# Substitutions in an antibody Fv against a DUF2132 domain-containing protein

The target, a DUF2132 domain-containing protein: MNQPHTMALSRDPLHGITLETIVRTLVARHGWAKLGARVPIRCFRHHPTIQSSLTFLRKTPWARKQVEHLFVAELH

The starting Fv, with heavy and light chains each numbered sequentially: VH: EVQLQESGPSLVKPSQTLSLTCSVTGDSVSSGWWNWIRKFPGNKLEYMGYISIEGATSYNPSLKSRISITRDTSKNQYYLQLNSVTTEDTATYYCARDGGMDYFDYWGQGTTLTVSS VL: DVLMTQTPLSLPVSLGDQASISCRSSQSLVSEGGYTFLEWYLQKPGQSPKLLIYKASNRASGVPDRFSGSGSGTDFTLKISRVEAEDLGVYYCFQSLEDPGTFGAGTKLELK

Co-folded model of the target and the binder:
Amino acid sequence: MNQPHTMALSRDPLHGITLETIVRTLVARHGWAKLGARVPIRCFRHHPTIQSSLTFLRKTPWARKQVEHLFVAELH
Amino acid sequence: EVQLQESGPSLVKPSQTLSLTCSVTGDSVSSGWWNWIRKFPGNKLEYMGYISIEGATSYNPSLKSRISITRDTSKNQYYLQLNSVTTEDTATYYCARDGGMDYFDYWGQGTTLTVSS
Amino acid sequence: DVLMTQTPLSLPVSLGDQASISCRSSQSLVSEGGYTFLEWYLQKPGQSPKLLIYKASNRASGVPDRFSGSGSGTDFTLKISRVEAEDLGVYYCFQSLEDPGTFGAGTKLELK
Repeated sequence: MNQPHTMALSRDPLHGITLETIVRTLVARHGWAKLGARVPIRCFRHHPTIQSSLTFLRKTPWARKQVEHLFVAELH
Repeated sequence: EVQLQESGPSLVKPSQTLSLTCSVTGDSVSSGWWNWIRKFPGNKLEYMGYISIEGATSYNPSLKSRISITRDTSKNQYYLQLNSVTTEDTATYYCARDGGMDYFDYWGQGTTLTVSS
Repeated sequence: DVLMTQTPLSLPVSLGDQASISCRSSQSLVSEGGYTFLEWYLQKPGQSPKLLIYKASNRASGVPDRFSGSGSGTDFTLKISRVEAEDLGVYYCFQSLEDPGTFGAGTKLELK
């Protein structure tokens, strides 16, 4: 008597997670210096703030993708 | 397409203040990093500084007390002011964009400024 | 400031030659994350500088594959496998790791 496994319901690791939550989590985990070393985009390396990073990432799909990939890679 | 265009005087006397304008089309000066770079006679390039997304500035320490970079987001322009110029400030001045990868992907044509009495 | 030393300062070539330009930095340009913050620009006569290579070895969009960048740490090379007339001009390396960013003195690629 086995219940169906629910793995399919958890296939989107970013479900319900805002870009703001992603950036705040990564900054809290690494600090700006290490974040900028791991994802070498300018918004993390020069006068970084949460607001300036969100402004840039919302307008810049290639940069947002890199940040999201790091977040997903660290979910363990 | 992003385009940048420098404008300003071509001749300035020593001790005066240089003021240059960079006019930007195809992108917003409130997004990205907006730089000034100059080329001296003899082809040496010098990075001068930038103004960024939230209006923060960073300047080459060699110019620190003389340089100011500002912007007007309603005109989509940013500006260079260099005080107390000498003949050593004779150069071609470029405005340039950094789109977030730490390199200059779009440049203006450059404007040549001569400092001479 | 990070000192960038380019050699040679002048490089006379014949069309079709291989060309090699060296750039050396006074400190490592490698970040903690393993990225190398070294760019190459070309300024052709009468034009503004144009990006050729970023992060030491990546060709910018539209740059022919006869251009290649290599190197690590403090020693970098730009190679042109077969020089064409459109390749003439002044080549600059630029370090983008430490503020202020700094350029090499330039290498003028010119016909013999």

All structures and binding effects described here were computed, not observed.

## Trial 1

With tyrosines in place of heavy Ile53 and light Leu97, predicted affinity rose. Heavy Tyr53 lay against target Thr55 and Phe56, as isoleucine had, and added a hydrogen bond to the backbone of target Ser52. Heavy Ser30 gained a backbone hydrogen bond to target Lys59, while light Tyr97 kept its predecessor's backbone bond to target Arg45. The new bonds may explain the gain, and both substitutions entered the current lead.

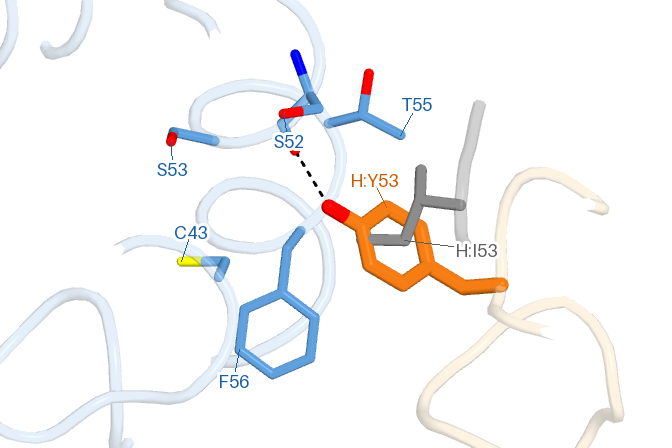
Tyrosine (orange) in place of heavy Ile53 (gray), with target Cys43, Ser52, Ser53, Thr55 and Phe56 (blue). The close-ups each come from a single predicted structure, whose polar contacts are dashed; the text goes by what most predictions agree on, which may be fewer bonds.

## Trial 2

Leucine in place of heavy Trp33, with alanine in place of heavy Gly99, greatly weakened the predicted interaction. No reliable binding geometry emerged. Trp33 had rested against target Arg42, Cys43 and Phe56, a span leucine might struggle to cover. Gly99 had only grazed target Phe56 and Trp62, but even a methyl group can crowd a tight loop.

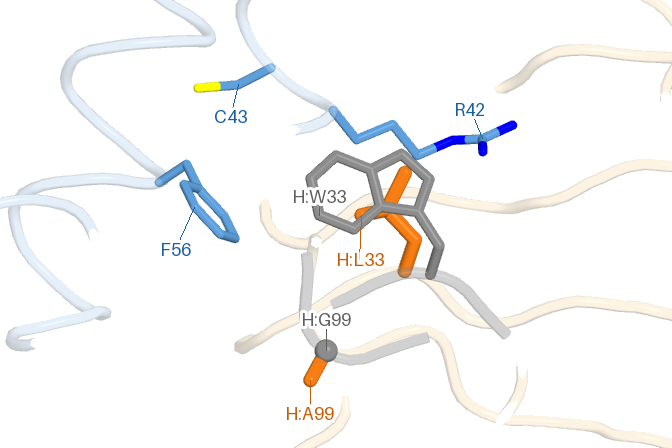
Leucine in place of heavy Trp33 and alanine in place of heavy Gly99, with target Arg42, Cys43 and Phe56.

## Trial 3

Phenylalanine in place of heavy Tyr50, isoleucine in place of light Ser31 and lysine in place of light Asp99 pushed predicted binding downward. Phe50 settled against target Arg42, and Ile31, like serine, merely brushed target Ala37. Lys99 lost aspartate's hydrogen bond to target His46. Light Phe37 also left target Pro40, and light Tyr97 lost its bond to target Arg45. These losses apparently outweighed the new packing.

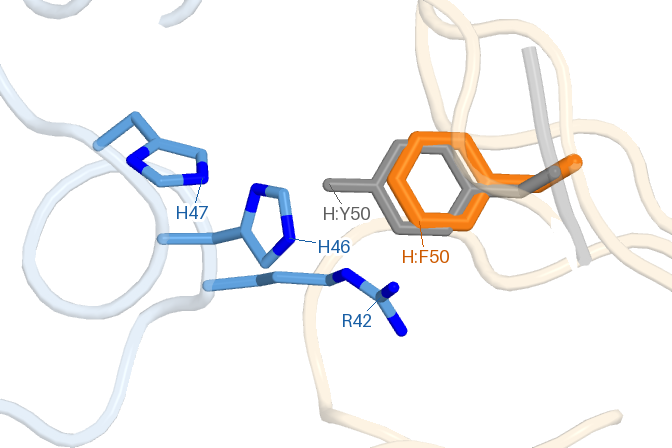
Phenylalanine in place of heavy Tyr50, with target Arg42, His46 and His47.

## Trial 4

This variant had arginines in place of heavy Tyr50 and Gly100, and threonine in place of light Ser31; predicted binding was sharply diminished. Its placement on the target became uncertain. Gly100 had made a backbone-to-backbone hydrogen bond with target Arg42, a close approach that a long side chain might obstruct. Both arginines also brought positive charge toward an already basic surface.

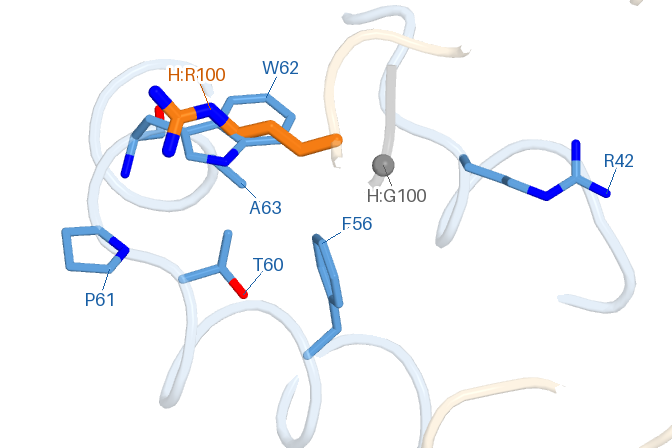
Arginine in place of heavy Gly100, overlaid on the earlier design's pose, with target Arg42, Phe56, Thr60, Pro61, Trp62 and Ala63.

## Trial 5

Alanine in place of heavy Gly99 and arginine in place of light Glu32 left the binder predicted to hold far less tightly. Ala99 skimmed target Phe56 and Trp62 as glycine had, while light residue 32 traded faint contacts with target Lys34 and Ala37 for one with target Ala33. Such small shifts did not explain the decline. Loop strain or charge repulsion near Lys34 may have contributed.

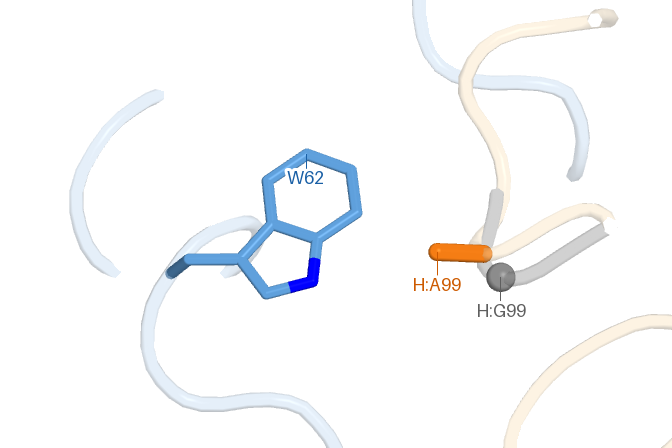
Alanine in place of heavy Gly99, with target Trp62.

## Trial 6

With arginines in place of heavy Gly100 and light Asp99, and tyrosine in place of light Phe37, predicted affinity fell steeply. The complex could not be modelled with confidence. The original residues had all engaged the target: Gly100 at Arg42, Asp99 at His46, and Phe37 at Pro40 and Arg45. Arginine at heavy position 100 was shared with trial 4, making it a suspect, though never an isolated one.

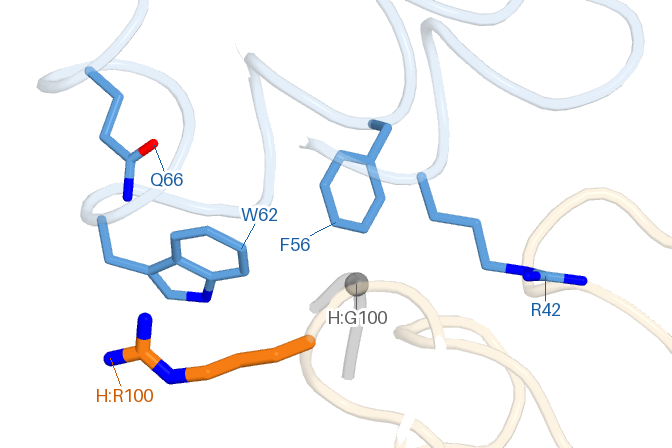
Arginine in place of heavy Gly100, overlaid on the earlier design's pose, with target Arg42, Phe56, Trp62 and Gln66.

## Trial 7

Serine in place of heavy Glu54, with tyrosine in place of light Glu32, weakened the predicted interaction. Tyr32 made fuller contact with target Lys34 and Ala37, but Ser54 lost glutamate's contact with target Ser52. The salt bridge between heavy Asp98 and target Arg42 also disappeared. Peripheral packing seemingly could not make up for that loss and the removal of two acidic groups.

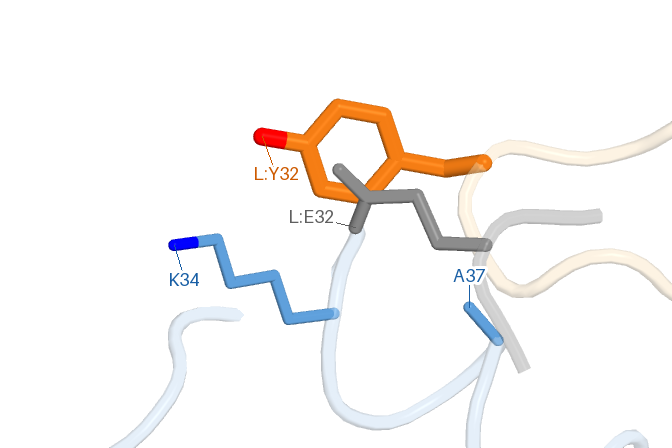
Tyrosine in place of light Glu32, with target Lys34 and Ala37.

## Trial 8

Tryptophan in place of heavy Gly99 and glutamine in place of heavy Gly100 drove predicted binding far downward, leaving no dependable pose. These glycines had carried the third heavy-chain loop past target Phe56 and Trp62 to bond with the backbone of target Arg42. Side chains probably cost the loop room or conformational freedom.

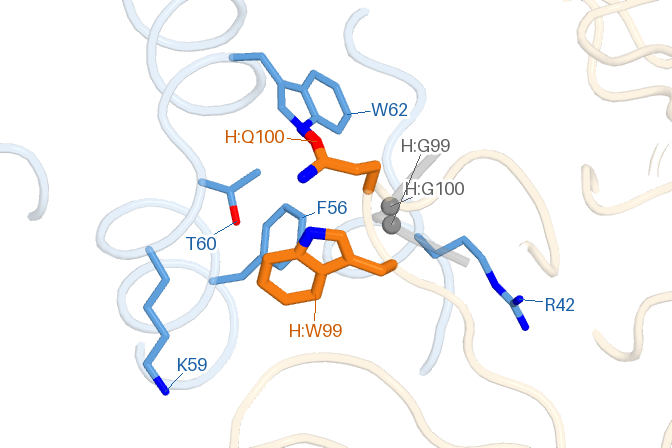
Tryptophan in place of heavy Gly99 and glutamine in place of heavy Gly100, with target Arg42, Phe56, Lys59, Thr60 and Trp62.

## Trial 9

Here the heavy chain had phenylalanine in place of Trp33, serine in place of Glu54 and aspartate in place of Gly100; predicted binding was greatly reduced. Without a trustworthy pose, the former contacts with target Arg42, Cys43, Ser52 and Phe56 could not be followed. Acidic, neutral and basic replacements for Gly100 had now all accompanied large declines, suggesting a constraint of shape more than charge.

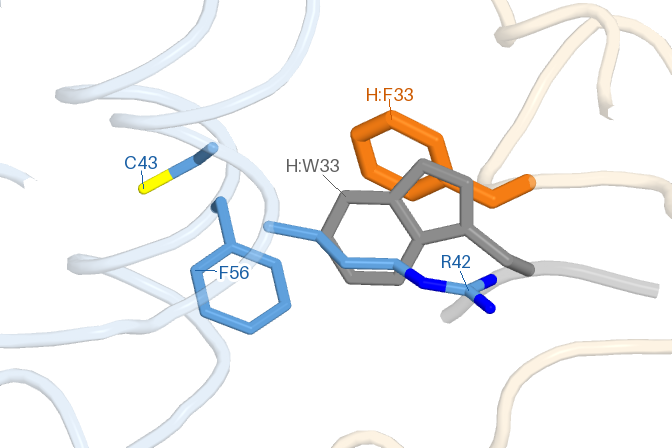
Phenylalanine in place of heavy Trp33, with target Arg42, Cys43 and Phe56.

## Trial 10

Isoleucine in place of heavy Tyr53, glycine in place of heavy Glu54 and tyrosine in place of heavy Gly99 left a much looser predicted association. No convincing pose was found. The first two substitutions removed groups that had met target Ser52. Since the starting design had bound in the model with Ile53, the new glycine or the bulk at position 99 seemed likelier to have upset the pose.

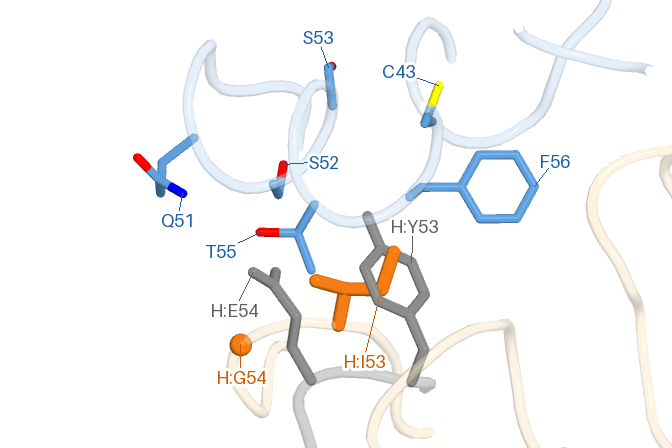
Isoleucine in place of heavy Tyr53 and glycine in place of heavy Glu54, with target Cys43, Gln51, Ser52, Ser53, Thr55 and Phe56.

## Trial 11

With phenylalanine in place of heavy Trp33, isoleucine in place of heavy Tyr53 and proline in place of heavy Met101, predicted affinity dropped sharply. The binding geometry was again unresolved. Two rings that had met target Phe56 were shrunk or removed, and methionine had lain against target Trp62. Proline, which restricts the backbone, may also have distorted the loop beside Gly100.

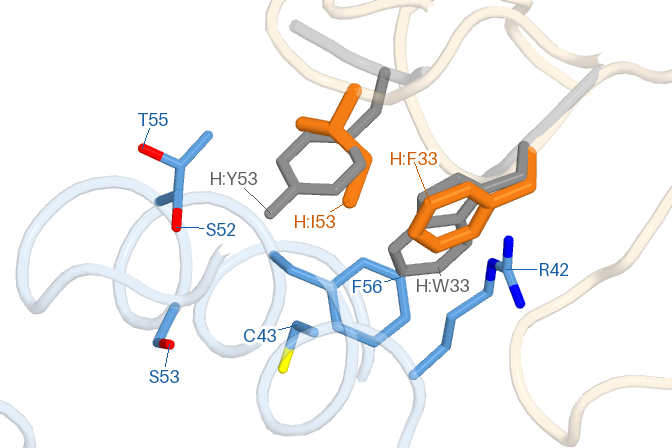
Isoleucine in place of heavy Tyr53 and phenylalanine in place of heavy Trp33, overlaid on the earlier design's pose, with target Arg42, Cys43, Ser52, Ser53, Thr55 and Phe56.

## Trial 12

Tryptophans in place of light Glu32 and Phe37 left the predicted interaction essentially unchanged. Trp32 leaned on target Lys34, which glutamate had only grazed, and Trp37 preserved the contacts with target Pro40 and Arg45. This region appeared to accept larger rings without rewarding them, and the current lead stood.

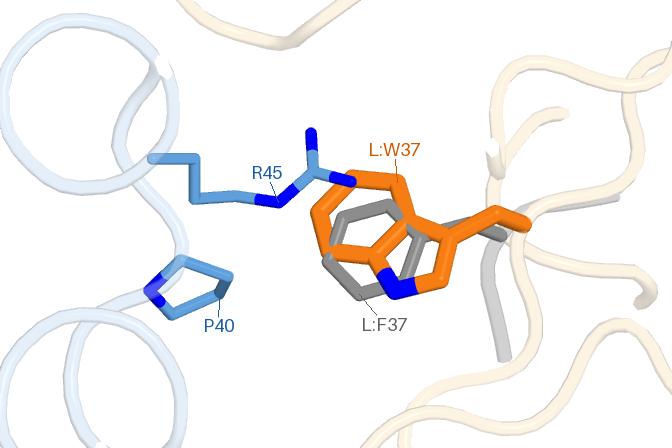
Tryptophan in place of light Phe37, with target Pro40 and Arg45.

## Trial 13

Arginine in place of heavy Met101 and leucine in place of light Phe37 pushed predicted binding upward. Arg101 lay against target Trp62 as methionine had, possibly adding a cation–π attraction. Leu37 still reached target Arg45, but both it and light Lys55 lost contact with target Pro40. Heavy Ser31 and Tyr50 gained hydrogen bonds to target Thr60 and His46, respectively, and light Glu32 met target Ala33. Both substitutions passed into the current lead.

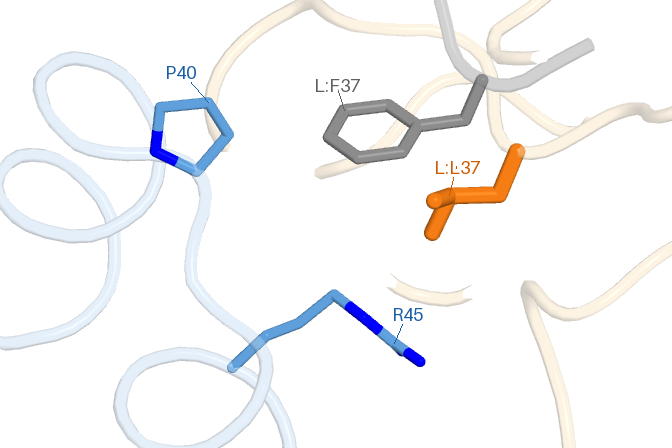
Leucine in place of light Phe37, with target Pro40 and Arg45.

## Trial 14

The next variant had histidine in place of heavy Gly32, valine in place of light Ser31 and phenylalanine in place of light Leu37; predicted binding was enhanced. His32, like glycine, only brushed target Phe56. Val31 gave target Ala37 a nonpolar partner where serine had made no stable contact. Phe37 and light Lys55 regained target Pro40, and heavy Asp102 formed a hydrogen bond to target His46, although the three contacts gained in trial 13 vanished. Better light-chain packing was a plausible cause, and all three substitutions joined the current lead.

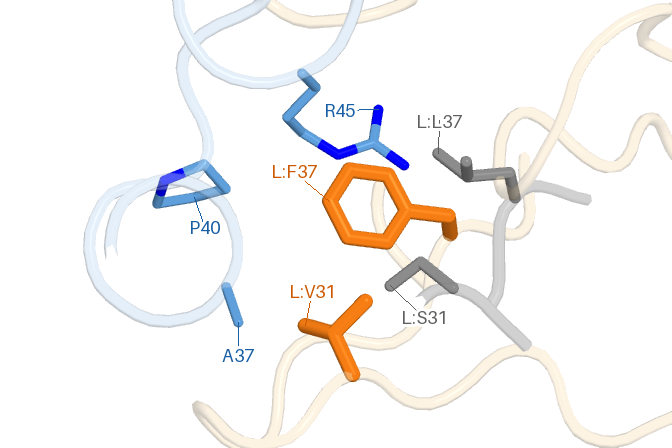
Phenylalanine in place of light Leu37 and valine in place of light Ser31, with target Ala37, Pro40 and Arg45.

## Trial 15

Phenylalanine in place of heavy Trp33 and isoleucine in place of heavy Tyr53 left the binder predicted to hold less tightly. Phe33 kept target Arg42 and Cys43 but exchanged Phe56 for His46. Ile53 preserved the packing but lost the bond to target Ser52. Heavy Ser30 and Asp102 also lost their hydrogen bonds, and new ones from heavy Ser31 to target Lys59 and heavy Tyr50 to target His47 apparently did not compensate. A pose survived, hinting that proline had deepened the decline in trial 11, though the backgrounds differed.

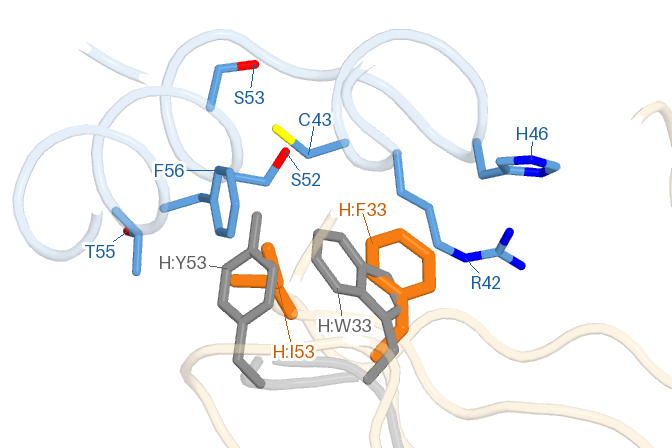
Isoleucine in place of heavy Tyr53 and phenylalanine in place of heavy Trp33, with target Arg42, Cys43, His46, Ser52, Ser53, Thr55 and Phe56.

## The resulting design

The best design came from trial 14, with a confidently modelled interface and far stronger predicted binding than the start. Its new residues were heavy His32, Tyr53 and Arg101, and light Val31 and Tyr97.

Its sequence: VH: EVQLQESGPSLVKPSQTLSLTCSVTGDSVSSHWWNWIRKFPGNKLEYMGYISYEGATSYNPSLKSRISITRDTSKNQYYLQLNSVTTEDTATYYCARDGGRDYFDYWGQGTTLTVSS VL: DVLMTQTPLSLPVSLGDQASISCRSSQSLVVEGGYTFLEWYLQKPGQSPKLLIYKASNRASGVPDRFSGSGSGTDFTLKISRVEAEDLGVYYCFQSYEDPGTFGAGTKLELK

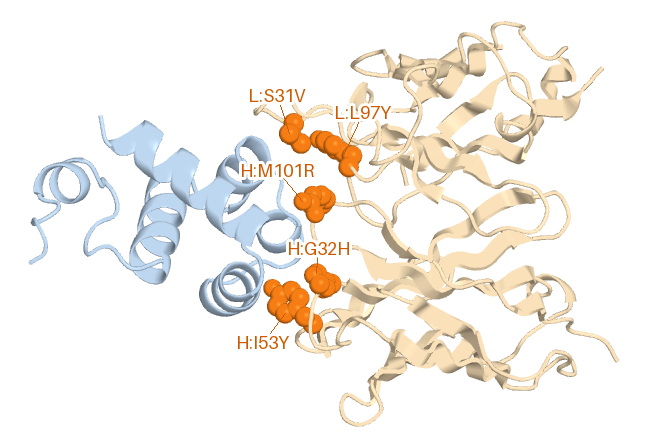
The final complex, with the target pale blue, the binder pale orange and side chains differing from the start as orange spheres.

## What the predictions favored

Because substitutions came in groups, preferences at single positions remained inferences. The modelled interface centered on target Arg42, held by heavy Trp33, the backbone of heavy Gly100, and salt bridges from heavy Asp98 and Asp102. Asp102 also paired with target Arg45.

Around this center, the predictions favored large aromatics at heavy positions 33 and 53 against target Phe56, with tyrosine at 53 also bonding to target Ser52. They favored a long side chain, notably arginine, at heavy 101 against target Trp62. In the light chain, valine at 31 suited target Ala37, an aromatic at 37 covered target Pro40 and Arg45, and aspartate at 99 bonded to target His46.

The predictions argued most strongly against replacing heavy Gly99 or Gly100, since every variant that did so fared far worse. Shrinking heavy Trp33, shortening heavy Glu54, and putting positive charge at light 32 or 99 also accompanied weaker predicted binding.